Designing a minibinder for a Streptomyces RICIN domain-containing protein

The starting design is a helical minibinder of 74 residues. It rests its second and third helices, and the loop between them, against strands and loops of its target, a RICIN domain-containing protein from an unclassified Streptomyces. All structures and binding outcomes here come from prediction, and none has been measured.

Target sequence: MAEKSARTRLALSLVSAATLAMVAASPAQANIPPVGTEFQIKTAFEGKLVCVSSHKTDARNYALVDCDRDDANQHWKRTSNGRGIVSVTTGECLADNSISSAICKHRQPVAEAWHQGRYGRVWHQGRDSITKTFLRTSRHNTQGAVLGFQTSTNGTTPQGAGFFAFDMV

Starting design: MKPMTKKELKQLIKELREAMKAADKLLKKGKRSLSDYEIFNSAYRAVAEGDVTDPEPEYGVRKLLDNFPKEHLN

The two are predicted to dock like this:
Amino acid sequence: MAEKSARTRLALSLVSAATLAMVAASPAQANIPPVGTEFQIKTAFEGKLVCVSSHKTDARNYALVDCDRDDANQHWKRTSNGRGIVSVTTGECLADNSISSAICKHRQPVAEAWHQGRYGRVWHQGRDSITKTFLRTSRHNTQGAVLGFQTSTNGTTPQGAGFFAFDMV
Amino acid sequence: MKPMTKKELKQLIKELREAMKAADKLLKKGKRSLSDYEIFNSAYRAVAEGDVTDPEPEYGVRKLLDNFPKEHLN
């Protein structure tokens, strides 16, 4: 699979200053809220806008639920070092626990952090410069809509990486 | 999942453009939050700029369009 070659054809080969100006007109909305704020994590699943709950399903995945600003289980915050994201209600780290990550552990020399990039994609860097773990959505047979993770090891954005936005609470 | 054809892409972009117009109107009326608008805009731009070539993951761009109540706006 070639990566998103259209980005290369369009953004790199065209009037890049004009393209960058258009993209720059919207960069403020592409940021995870800062340390000291609480927020909901919103995405789309099956055409519906949903929020990440700290409630886990039987498969240890965070549920995607109807957004409700008053549901404390939908409130998240950054760790004090600005790298991780944790549940306000449980303190649990937003991480793919099937992989080794310093994202909330602070004992690793690698400076991992959650970022939001182009098109609302949310990811953290792994142990090397080309490994990234992206937030995505998924459906399980018995668990319904859940938050998932997809790791890329070749510097490309997976097609399944979700579109995310944040609402400060 | 297969990349969409050029024909499918052109049609999807046309539909997304119309949905963006409707989403902007709802945002201005206070009937849709900025975060909802941002997600829709991200999907539109990802398809229009070629970052997404497979719109049909079940959480994907096509389903966002299908569930957008376009006729309520016009």

At one end of the binder's second helix, S35 hydrogen-bonds to target K42 and D167, and D36 forms a salt bridge with that same lysine. Binder I39 nestles among strand residues, while A43 and A46 meet an aromatic patch formed by target Y119 and F163. Farther along, binder E49 and D51 pair with target R118 and R121, respectively. The binder's loop hydrogen-bonds to target Q159, and its third helix lays L64 against target A44 and G47.

1. How does a mutant combining N41T, R45L, V52Q and E58K compare with the starting design? Result: it is predicted to bind worse and is dropped. Position 41 has no steady target contact either way, and L45 touches target Y119 as the arginine does. The polar Q52, however, loses valine's contact with target F163, and K58 loses a backbone hydrogen bond to target E46. The binder shifts, gaining a salt bridge from D54 to target R121 but giving up the loop's hydrogen bonds to target Q159. These losses may explain the decline, though no single substitution can be blamed.

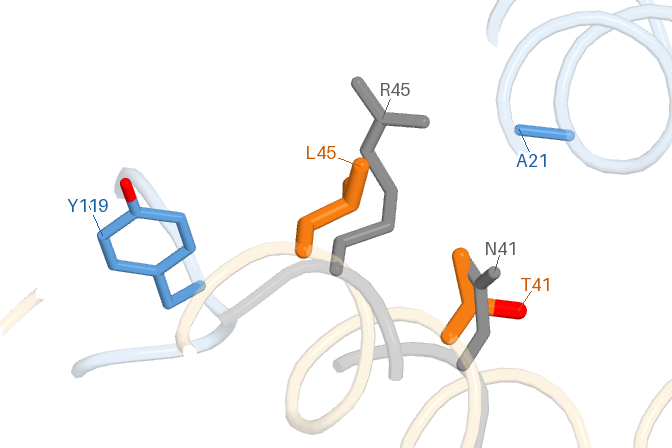
R45L and N41T near target A21 and Y119, with the old binder laid onto the new pose, old side chains in gray, new ones in orange and target residues in blue. Throughout, dashed lines are the polar contacts of just the one model drawn; the text follows the consensus of the predictions, so the two can differ.

2. What does R45S do on its own? Result: predicted affinity is about the same, and the starting design stays. Serine, like arginine, touches target Y119 from the second helix, which suggests that this contact needs neither a long side chain nor a positive charge.

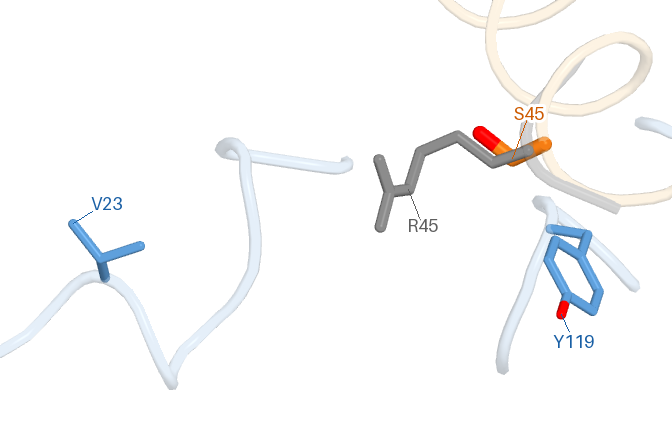
R45S with target V23 and Y119.

3. What happens with I39L, which swaps isoleucine for its isomer in the second helix? Result: predicted affinity falls, so isoleucine stays. I39 lies against target K42, T43, L49 and A165, whereas leucine leaves target L49 and reaches F163 and F164. The binder moves, losing hydrogen bonds from T53 to target Q159 and from N67 to the backbone of target G47. Both side chains are hydrophobic and of equal size, so the position of the branch probably matters.

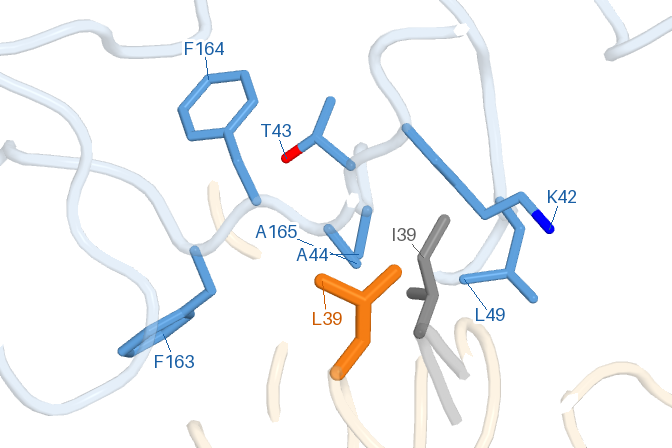
I39L among target K42, T43, L49, F163, F164 and A165.

4. How does L64N, in the third helix, fare? Result: this mutant is a far poorer predicted binder and is discarded. Leucine covers target A44 and G47, but with asparagine the binder cannot be placed reliably on the target. A likely reason is that these small residues offer close nonpolar contact, which repays a polar amide poorly for shedding its water.

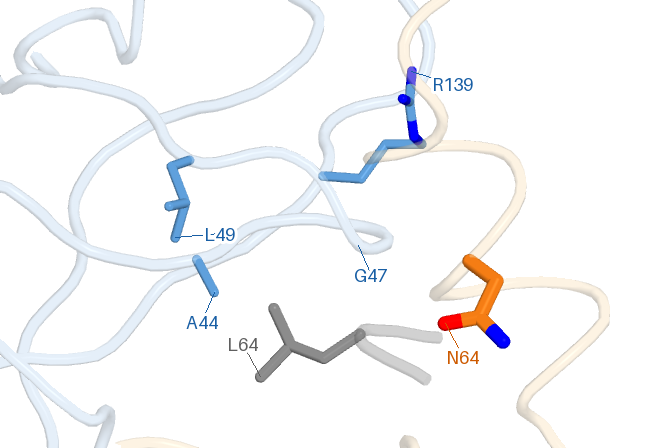
L64N laid onto the earlier design's pose, with target A44, G47, L49 and R139.

5. What follows from G50W, in the loop just after the second helix? Result: it is predicted to impair binding severely, and glycine is retained. Neither residue contacts the target steadily, yet the pose changes. Binder E49 and D51 lose their salt bridges to target R118 and R121, and D51 leaves target Y119, while binder N67 picks up a contact with target E46. Glycine may permit a backbone turn that tryptophan cannot easily adopt, positioning the acidic residues on either side.

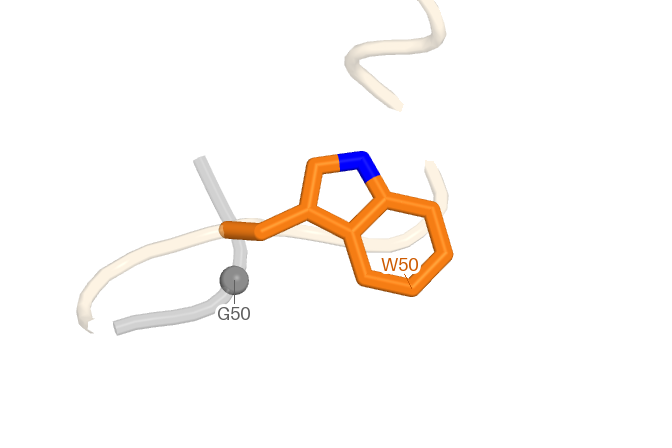
G50W, with the old binder laid onto the new pose and no target residue close enough to draw.

6. What is the combined effect of S42N, E49D, D54G and P57A? Result: predicted affinity rises, making this mutant the best design so far. N42 keeps serine's contact with target Y119 but not with F163. The shorter D49 still touches and hydrogen-bonds to target Y119, but in this pose lacks the salt bridge to R118. Position 54 grazes target Q159 before and after, and A57 now brushes it too.

As the binder resettles, D51 trades its salt bridge to target R121 and its backbone bond to Q159 for hydrogen bonds to Y119 and R121. Binder T53 also loses its backbone bond to target Q159, and binder E56 gains a salt bridge to target R136. With such mixed changes, the credit belongs to the four substitutions as a group, and all are carried forward.

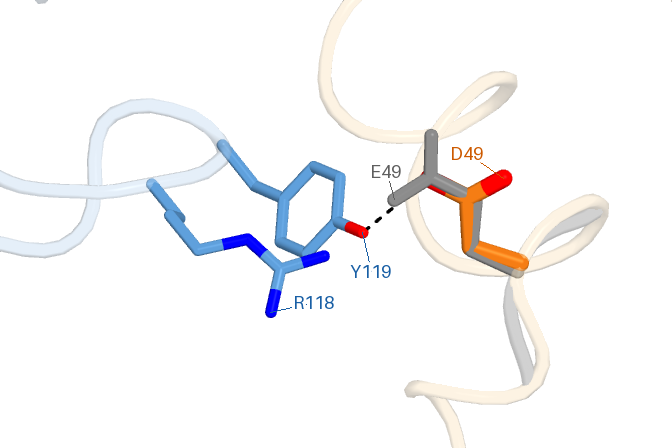
E49D beside target R118 and Y119, with the old binder laid onto the new pose.

7. On this new background, what does E58L do in the third helix? Result: it is predicted to improve binding and is kept. Neither glutamate nor leucine holds a steady target contact here, so the effect is presumably indirect. The pose shifts, bringing binder I39 against target F163. Binder D51 recovers its salt bridge to target R121 and its backbone bond to Q159 in place of its recent hydrogen bonds, and binder E56 parts from target R136. Leucine may alter how the helices sit together.

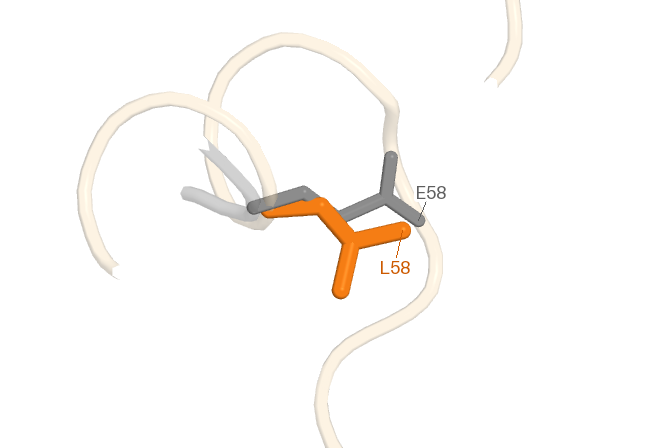
E58L, with no target residue near enough to show.

8. How does the smaller side chain of I39V compare? Result: predicted binding is essentially unchanged, and I39 stays. Valine keeps the contacts with target K42, T43, L49 and A165, exchanging F163 for A44. Among other adjustments, binder N42 reaches target F163 and the backbone of F164, while binder A57 leaves target Q159. Valine and isoleucine both branch next to the backbone, which may be why they suit this site better than leucine.

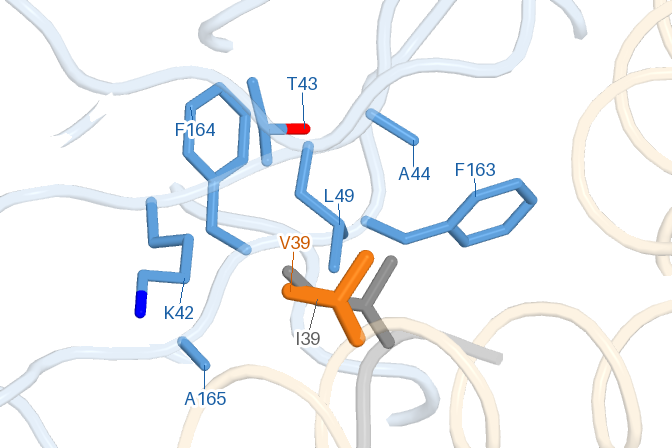
I39V among target K42, T43, A44, L49, F163 and A165.

9. What about adding a side chain to the loop with G54K? Result: predicted affinity holds level, so G54 remains. Lysine preserves the backbone hydrogen bond to target Q159 and also leans against that residue, while binder V61 meets target F163. The added contact brings no evident benefit.

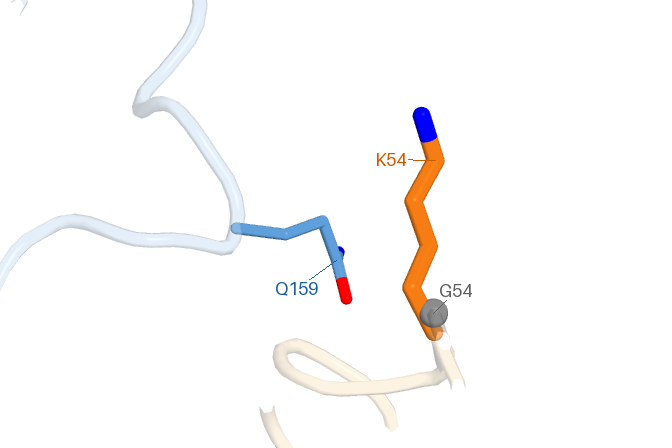
G54K beside target Q159.

10. What happens when D51N removes a charge from the loop? Result: the mutant is predicted to bind about as well and is not adopted. Asparagine keeps the contact with target Y119 and the backbone bond to Q159, and replaces the salt bridge to R121 with a hydrogen bond. A neutral polar partner seems sufficient for that arginine.

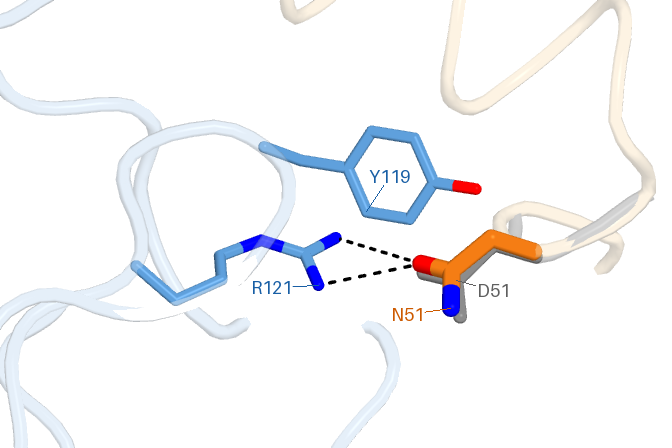
D51N with target Y119 and R121.

11. How does A46M fare opposite the aromatic patch? Result: it is a poorer predicted binder, and alanine stays. Methionine meets the same target residues, Y119 and F163, while binder A57 loses its contact with target Q159. Alanine may already fill the available space, leaving a longer side chain to crowd the interface.

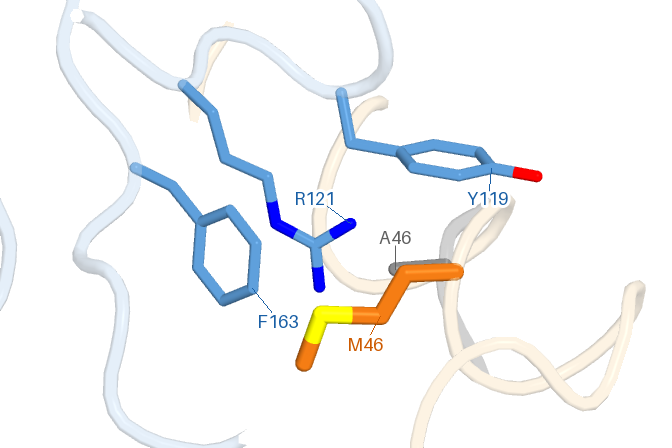
A46M with target Y119, R121 and F163, the old binder laid onto the new pose.

12. What does R32M do in the loop before the second helix? Result: the mutant is predicted to bind better and becomes the best design so far. Neither residue has a steady partner on the target. Elsewhere, binder V61 comes against target F163, which could help, while binder R45 approaches the similarly charged target R118, which ordinarily would not. The contacts do not clearly explain the gain.

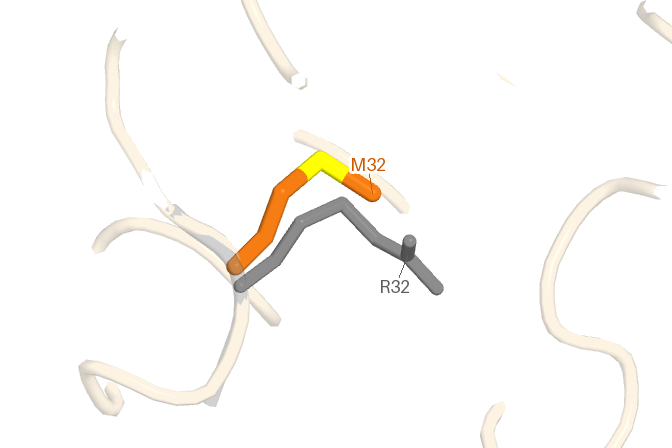
R32M, with no target residue within drawing distance.

13. What comes of lengthening the loop's acidic side chain with D51E? Result: predicted affinity scarcely moves, and D51 is retained. Glutamate still touches target Y119 and bonds through the backbone to Q159, but loses the salt bridge to R121. Binder R45 also moves away from target R118. Together with D51N, this suggests that the salt bridge is dispensable.

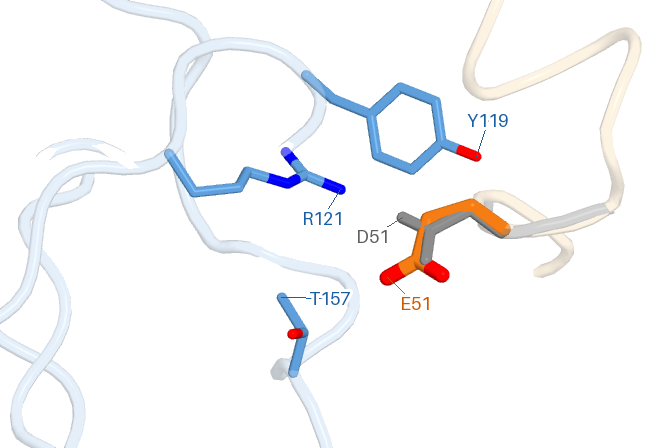
D51E with target Y119, R121 and T157.

14. With binder R45 now near target R118, what does R45S do? Result: again, predicted binding stays about the same, and the substitution is left out. Serine removes the close pairing of positive charges and keeps the contact with target Y119, so any repulsion probably costs little.

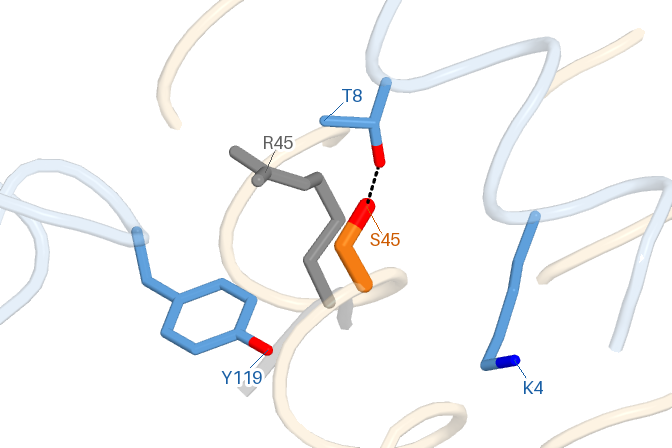
R45S with target K4, T8 and Y119.

15. How does the loop substitution T53K fare? Result: it is a comparable predicted binder, so threonine stays. The backbone hydrogen bond to target Q159 survives, as might be expected of a bond that does not use the binder's side chain. Target R118 loses both its proximity to binder R45 and a salt bridge with binder D49, which has formed in the best design so far. These changes may offset each other.

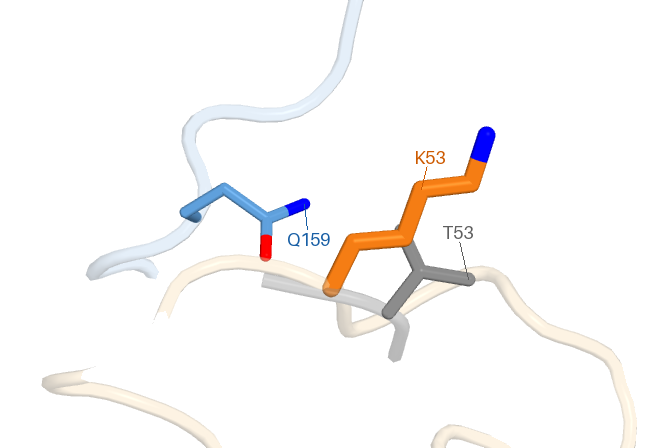
T53K beside target Q159.

16. What is the effect of adding a negative charge to the first helix with Q11E? Result: there is no appreciable change in predicted affinity, and Q11 remains. Neither residue engages the target steadily. The pose shifts and binder R45 separates from target R118, with no apparent consequence.

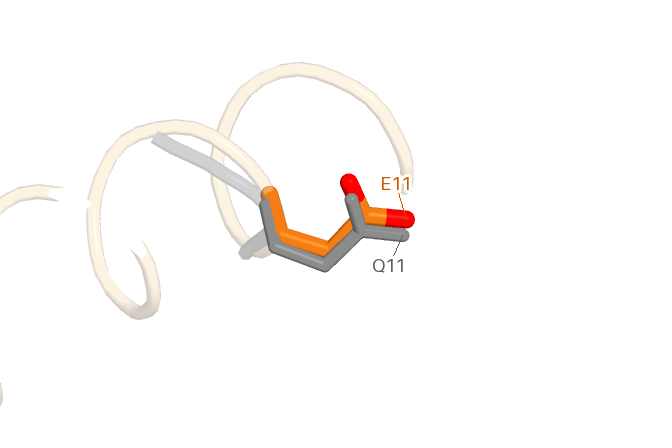
Q11E, with no target residue close enough to appear.

17. What about removing a negative charge from that helix with D24S? Result: the mutant is predicted to bind much as before and is not carried forward. Serine, like aspartate, makes no lasting target contact, consistent with a position outside the interface.

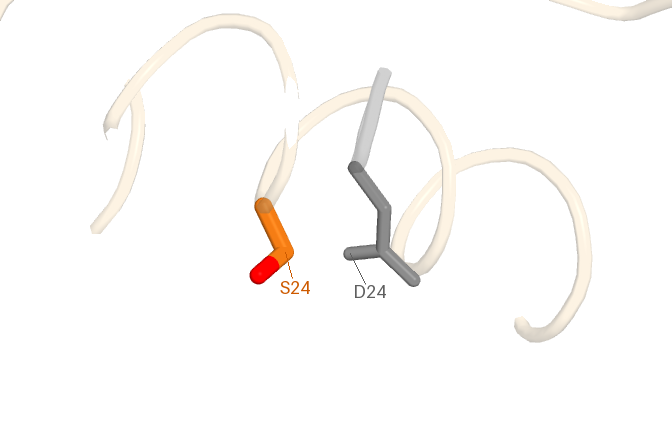
D24S, with no target residue near enough to draw.

The best design overall is mutant 12, which carries R32M, S42N, E49D, D54G, P57A and E58L. It is predicted to bind far better than the starting design, and its interface is modelled with confidence.

Final design: MKPMTKKELKQLIKELREAMKAADKLLKKGKMSLSDYEIFNNAYRAVADGDVTGPEALYGVRKLLDNFPKEHLN

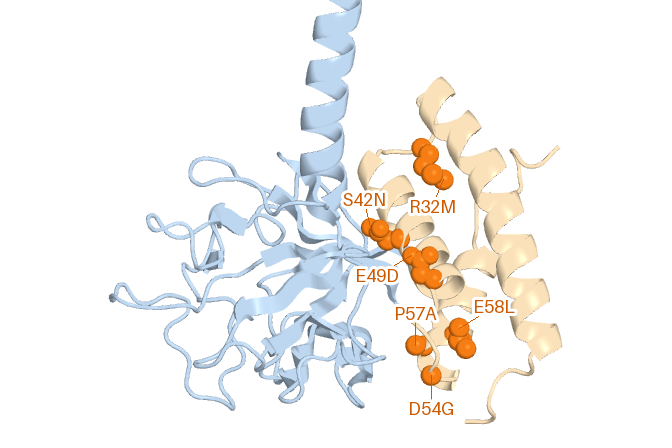
The whole final complex, with the target in pale blue, the binder in pale orange and the side chains that differ from the start as orange spheres.

For this target, the predictions favor a close-fitting nonpolar center with polar contacts around it. Binder position 39 suits isoleucine or valine against target K42, T43, L49 and A165. A small residue at binder position 46 suits target Y119 and F163, and leucine at 64 suits target A44 and G47. Binder A43 and V61 add contact with target F163, and binder S35 and D36 engage target K42, although these positions are untested.

The polar edge is more forgiving. Binder D49 meets target R118 and Y119, position 51 accepts aspartate, asparagine or glutamate, and position 45 accepts arginine or serine. Binder positions 53 and 54 hold target Q159 through backbone bonds and each tolerates lysine. Away from direct contact, the predictions favor methionine at binder position 32 and leucine at 58. They argue against leucine at 39, a longer side chain such as methionine at 46 and, most strongly, tryptophan in place of G50 or polar asparagine in place of L64.